Designing a minibinder against DosR

The target is the transcriptional regulatory protein DevR (DosR) from Nocardia.

Target sequence: MSTTSHRGSGRSRPASARRVRVLLVDKERAVRRAVRDLLDLDPAVSVAGEAATLAKGRLLIAELRPDVVILEPQLPDGDGLELCRSVPADAATRFLILTSDVSAGAMLDAVGAGAAGYIVKDLTGLALADSVKAVAAGESYLDGHATPVLMREFRRRALAER

Starting binder sequence: PSLYERVKEAKEKVDGLKTYEEIMKAAEEAYEEVYKEVEGDEYLQNSAIFFFNIAKYVLKDLKGNLKRMQKLLKAFLDNLMEVAEKWDKKQAQ

Predicted complex (target, then binder):
């Protein structure tokens, strides 16, 4: 009996297993340092750049064309979700929100802006590198805190529309 | 001494720590001290949790590499010093 480790999926990869390139956008140096230390453990992920502001984030997205942006929306010069809204539909860049905001409104705003995932910073399960890889591959990611909040709000809105 | 100075003192002792167990204990003790001190500020408590969870995960992966563990612990304590600095400023107001 052969194992289920048969041929790969239908998704092509470059012949040289290319690392997922990440841009970190967060106003706090300590957060960027911690996330970089975590992501550096995974050889499939590379931190290609960092930004502390919306303006710098916009510049670096254009210059670096990262696969994933890890984004804190509360930036000193505006709403970081503007980065997510402004990426062209044909761009491969995906957004993974990493924030302390646990409100349903913030989560819905992020989903509505086209974010591929939402993670609350007080993570008890530190699967951030796996989340980055999943989002880069086109999957969505919600942590265990965000999921029930979003489901409750979707139910509430569906009922209000009747 | 201020919370910042207490965490800085812990950082100054890192080079004397020689085992994974000593390094992890130092991280836990610094985390617990900061977490308890900043009680009442949910943002700062959550920051401390976030940094400690990352430090625990990274230190476990670095087990067996003393220099890298010491460097990581210093980076973690630097992050806690930033939490402490924000707290100390709030208390001075």
């Amino acid at each position: 009996m052969s194992t289920t480790s048969h041929r790969g999926s239908g998704r092509s990869r470059p012949a040289s297993a290319r690392r997922v390139r990440v841009l970190l956008v967060d106003k706090e140096r300590a957060v960027r340092r911690a996330v970089r230390d975590l992501l550096d453990l995974d050889p499939a992920v590379s931190v290609a750049g960092e930004a502390a502001t919306l303006a710098k984030g916009r510049l670096l997205i254009a210059e670096l064309r990262p696969d994933v942006v890890i984004l804190e929306p509360q930036l000193p010069d505006g709403d970081g979700l503007e980065l997510c809204r402004s990426v062209p539909a044909d761009a491969a860049t995906r957004f993974l929100i990493l924030t302390s905001d646990v409100s349903a409104g913030a989560m819905l705003d992020a989903v509505g802006a086209g974010a591929a995932g939402y993670i609350v910073k007080d993570l008890t399960g530190l699967a951030l590198a796996d989340s980055v890889k999943a989002v880069a591959a086109g999957e969505s990611y919600l942590d265990g805190h965000a999921t029930p909040v979003l489901m409750r709000e979707f139910r509430r809105r569906a009922l209000a529309e009747r | 001494p201020s919370l910042y100075e207490r965490v800085k003192e812990a950082k100054e002792k890192v080079d004397g720590l020689k085992t994974y167990e000593e390094i992890m204990k130092a991280a836990e003790e610094a985390y617990e001290e900061v977490y308890k001190e900043v009680e009442g500020d949910e943002y700062l408590q959550n920051s401390a949790i976030f940094f400690f969870n990352i430090a625990k995960y990274v230190l476990k992966d670095l087990k067996g590499n003393l220099k890298r563990m010491q460097k990581l612990l210093k980076a973690f304590l630097d992050n806690l010093m930033e939490v402490a600095e924000k707290w100390d400023k709030k208390q001075a107001q």

All structures and effects on binding described here are predicted by computation, and none has been measured.

Problem: What does N79W, in binder helix 4, do to binding?

Solution: The variant is predicted to bind much more weakly than the starting design, which remains the baseline. Asn79 rests against target Ala30 and hydrogen-bonds to target Arg33, but with tryptophan no reliable complex emerges. The large ring probably fits poorly in this small polar site.

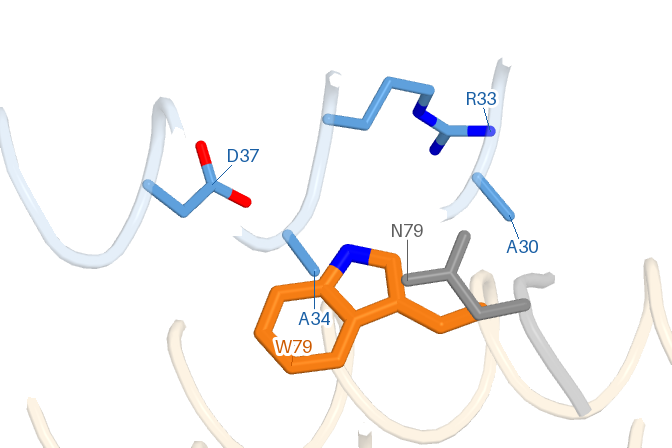
N79W beside target Ala30, Arg33, Ala34 and Asp37, with the old side chain gray, the new one orange and target residues blue. Throughout, dashed lines are the polar contacts of just the one model drawn; the discussion ignores those that don't recur across predictions.

Problem: How does I54L, in binder helix 3, fare?

Solution: Much weaker binding is predicted, so isoleucine stays. Ile54 sits against target Ala34 and Leu38, whereas the leucine variant cannot be placed with confidence. The two side chains are equal in size but branch differently, which suggests that shape matters here.

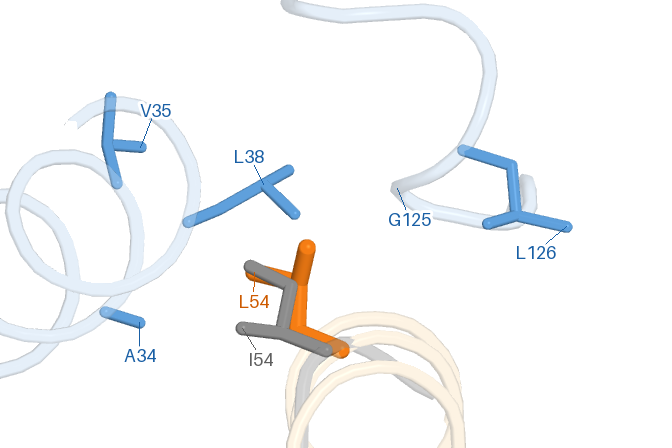
I54L near target Ala34, Val35, Leu38 and Leu126.

Problem: What follows from Y43K in binder helix 3?

Solution: Predicted binding is about the same, and the baseline stands. Tyr43 hydrogen-bonds to target Glu28 and touches target Ser100, while lysine makes no lasting contact. These loop contacts appear to contribute little.

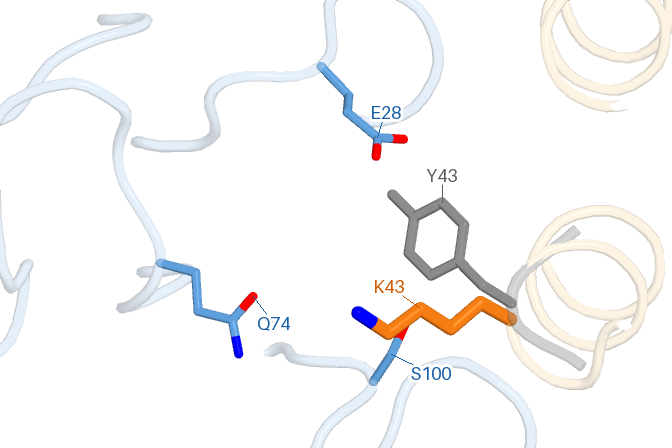
Y43K with target Glu28, Gln74 and Ser100.

Problem: What happens when I54M in binder helix 3 is paired with D78A in helix 4?

Solution: The variant is predicted to bind more weakly and is set aside. Its placement is uncertain. In the baseline, Ile54 meets target Ala34 and Leu38, while binder Asp78 only grazes target Arg33. Flexible methionine may replace isoleucine poorly, but the two effects cannot be separated.

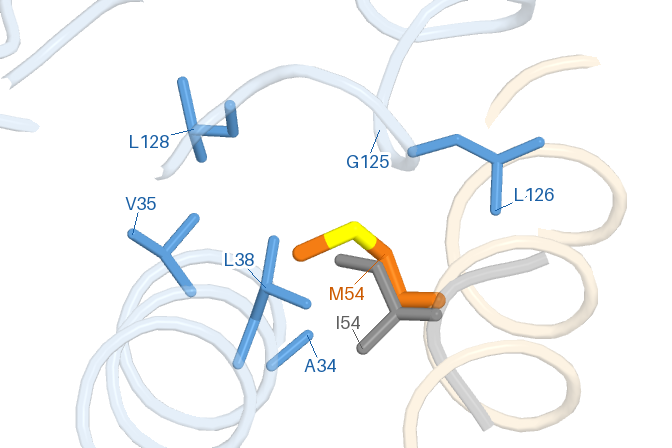
I54M among target Ala34, Val35, Leu38 and Leu126.

Problem: How do Y57M and V58Y, neighbors in binder helix 3, act together?

Solution: With both, the binder is predicted to bind much more weakly, and neither is kept. Tyr57 and Val58 cover target Leu38 and Leu41, and Tyr57 also reaches target Leu126. The variant has no dependable bound arrangement. Moving the aromatic bulk along by one position may spoil the fit, though either substitution could be responsible.

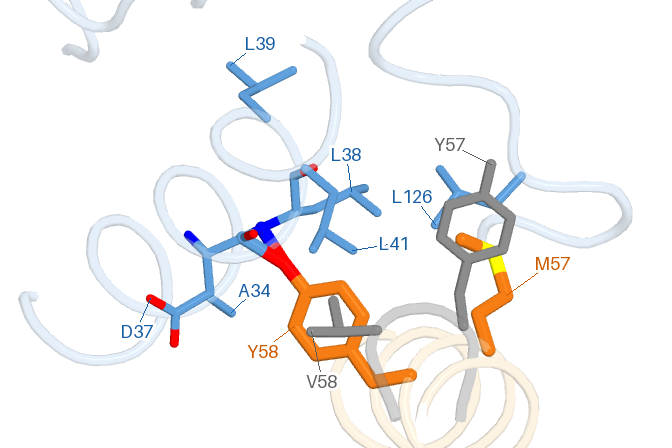
Y57M and V58Y near target Leu38, Leu41 and Leu126.

Problem: What is the effect of L72I in binder helix 4?

Solution: This variant is predicted to bind more tightly and becomes the baseline. Ile72 lies against target Asp37, as leucine does, and binder Leu62 gains a contact with target Leu41. The altered branching may let the helices settle better against the target.

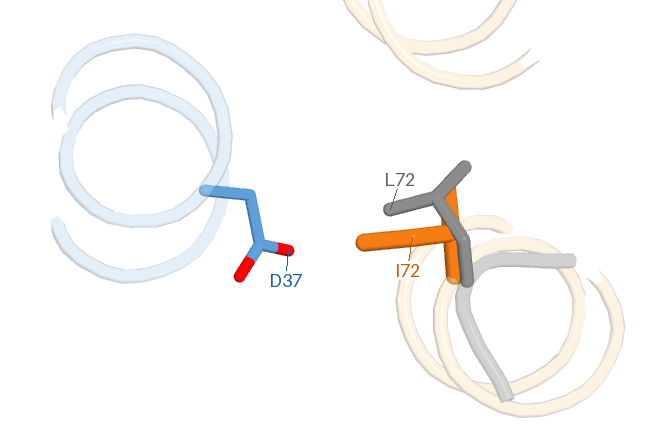
L72I next to target Asp37.

Problem: How does the binder respond to N46Y in helix 3?

Solution: It is predicted to bind much more weakly, so Asn46 stays. Asparagine sits against Asp122 in a target loop, and the tyrosine variant yields no trustworthy complex. There may be too little room for a ring.

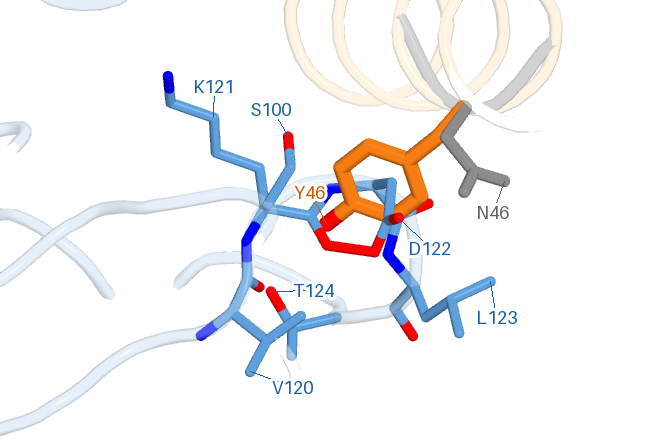
N46Y laid onto the earlier design's pose, near target Ser100, Lys121 and Asp122.

Problem: What comes of combining D61K in binder helix 3 with D78S in helix 4?

Solution: The variant is predicted to bind much more tightly, and both substitutions join the baseline. Like the aspartates they replace, Lys61 leans on target Leu41 and Ser78 just brushes target Arg33, so the contacts do not explain the gain. A less negative binder might suit the surface around target Asp37, but neither substitution can be credited alone.

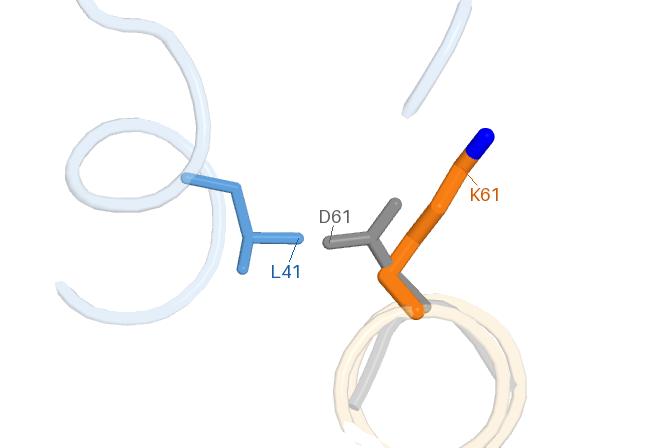
D61K beside target Leu41.

Problem: Does E82D, in binder helix 4, change binding?

Solution: Weaker binding is predicted, and glutamate is retained. Glu82 forms salt bridges with target Arg29 and Arg33 and rests on target Ala30. Aspartate only skims Arg29 and Ala30. It carries the same charge but is one carbon shorter, so reach seems to matter.

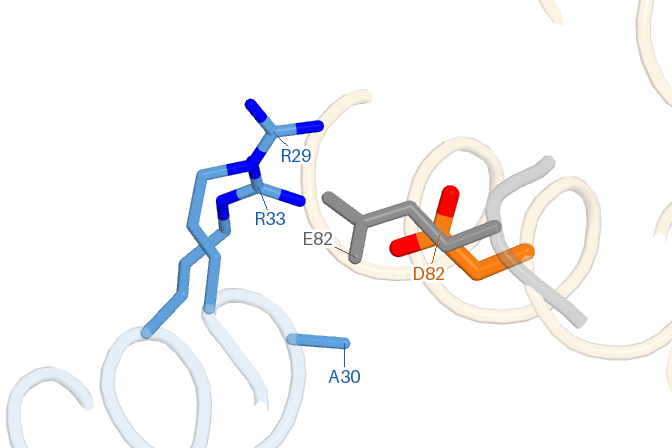
E82D with target Arg29, Ala30 and Arg33.

Problem: What does Y57F do in binder helix 3?

Solution: The variant is predicted to bind about as tightly as the baseline, which keeps tyrosine. Phenylalanine still meets target Leu38 and Leu41 but loses target Leu126. The ring apparently does the useful work without needing the hydroxyl.

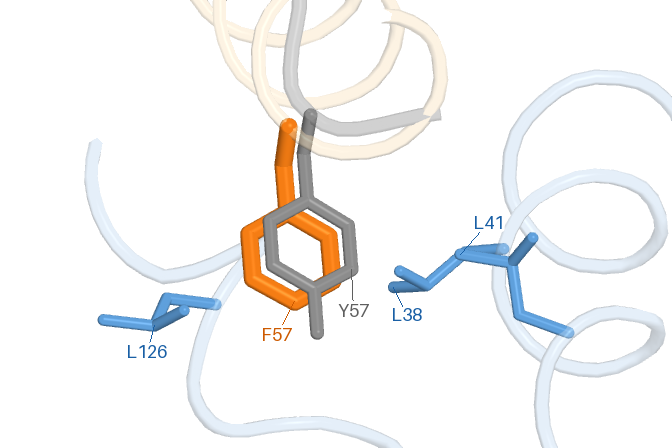
Y57F against target Leu38, Leu41 and Leu126.

Problem: How does Y57W in binder helix 3 fare alongside K86R in helix 4?

Solution: The pair is predicted to bind much more weakly and is dropped. Trp57 keeps target Leu38 and Leu126 but loses Leu41, while binder Arg86 preserves the salt bridge to target Glu28. This points toward a poor fit for the larger ring, although arginine may also contribute.

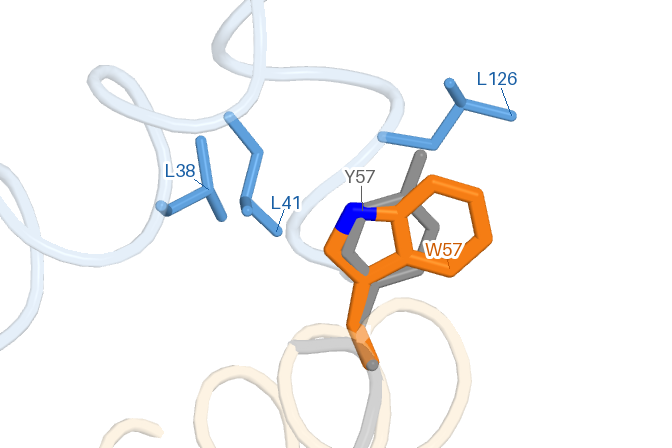
Y57W against target Leu38, Leu41 and Leu126.

Problem: What results from A75N in binder helix 4?

Solution: Tighter binding is predicted, and Asn75 enters the baseline. Alanine touches only target Arg33. Asparagine keeps that contact and also reaches target Asp37, forming a hydrogen bond that plausibly explains the gain.

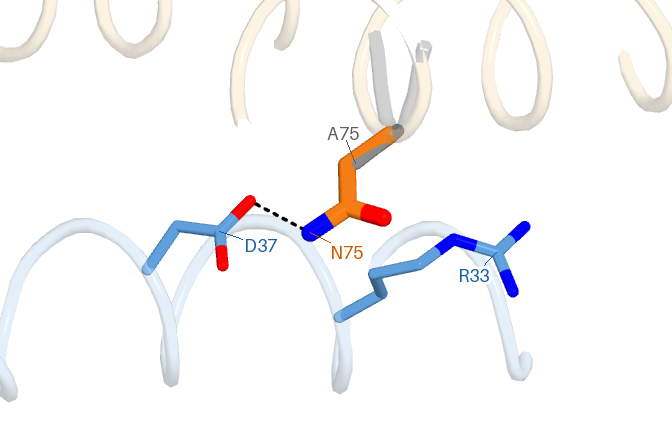
A75N with target Arg33 and Asp37.

Problem: How does V58A, in binder helix 3, compare with the baseline?

Solution: Predicted binding hardly changes, and valine stays. Val58 contacts target Leu38 and Leu41, whereas alanine scarcely reaches Leu41. Other binder residues also cover these leucines, perhaps making valine dispensable.

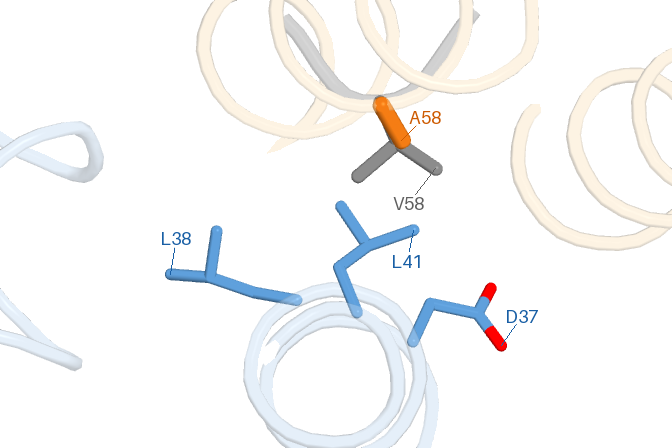
V58A near target Asp37, Leu38 and Leu41.

Problem: What does Y43K in binder helix 3 do on the present baseline?

Solution: Again the variant is predicted to bind about equally well, and it is not adopted. Tyrosine's contacts with target Glu28 and Ser100 disappear, and lysine finds no steady partner despite the nearby negative charge.

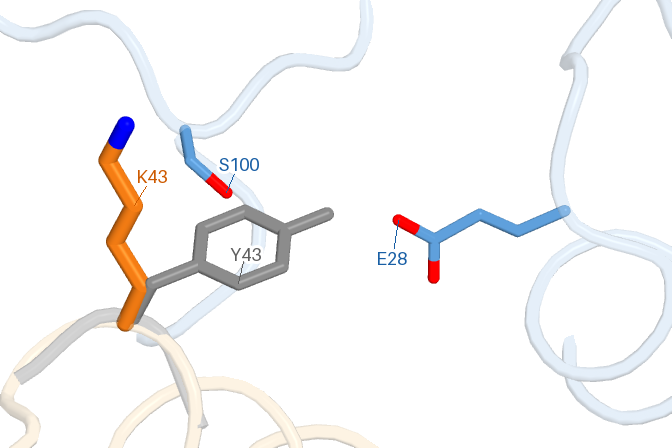
Y43K beside target Glu28 and Ser100.

Problem: What is the outcome of N75Y in binder helix 4?

Solution: The variant is predicted to bind much more weakly, so asparagine remains. Tyrosine still touches target Arg33 but loses the packing and hydrogen bond with target Asp37. Binder Glu82 also loses a hydrogen bond to the backbone of target Ala30, suggesting that the ring disturbs how helix 4 sits.

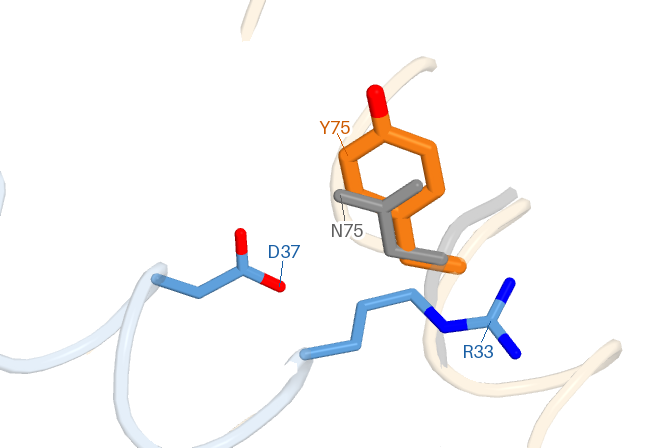
N75Y with target Arg33 and Asp37.

The best design carries D61K, L72I, A75N and D78S, and is predicted to bind much more tightly than the start, in a confidently modelled complex.

Final binder sequence: PSLYERVKEAKEKVDGLKTYEEIMKAAEEAYEEVYKEVEGDEYLQNSAIFFFNIAKYVLKKLKGNLKRMQKILKNFLSNLMEVAEKWDKKQAQ

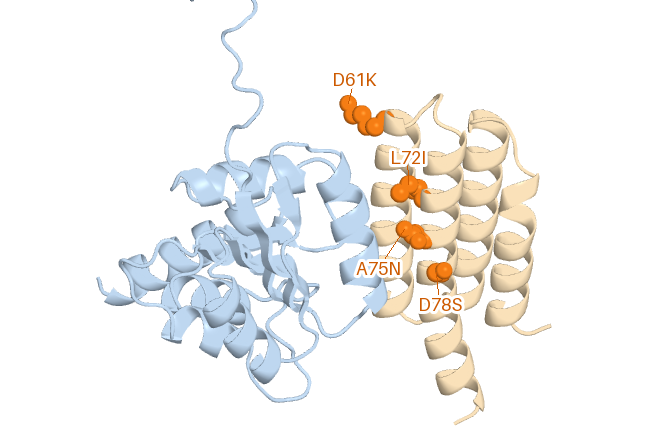
The final complex, with the target pale blue, the binder pale orange and side chains that differ from the start as orange spheres.

The predictions favor a binder whose helix 3 lays well-fitted hydrophobic side chains on target Ala34, Leu38 and Leu41. That means isoleucine at binder position 54, tyrosine or phenylalanine at 57, and valine or alanine at 58. Binder Phe50 and Phe51 extend this face, though no variant tests them, and position 43 appears to matter little.

On helix 4, the predictions favor polar groups of suitable length: Asn75 for target Asp37, and Asn79 and Glu82 for target Arg33. Binder Lys86 pairs with target Glu28. Isoleucine is preferred at binder position 72, as is the combination of Lys61 and Ser78.

The predictions argue against large rings at binder positions 46, 75 and 79, leucine at 54 and a shorter acid at 82. They also disfavor the pairs I54M with D78A, Y57M with V58Y, and Y57W with K86R.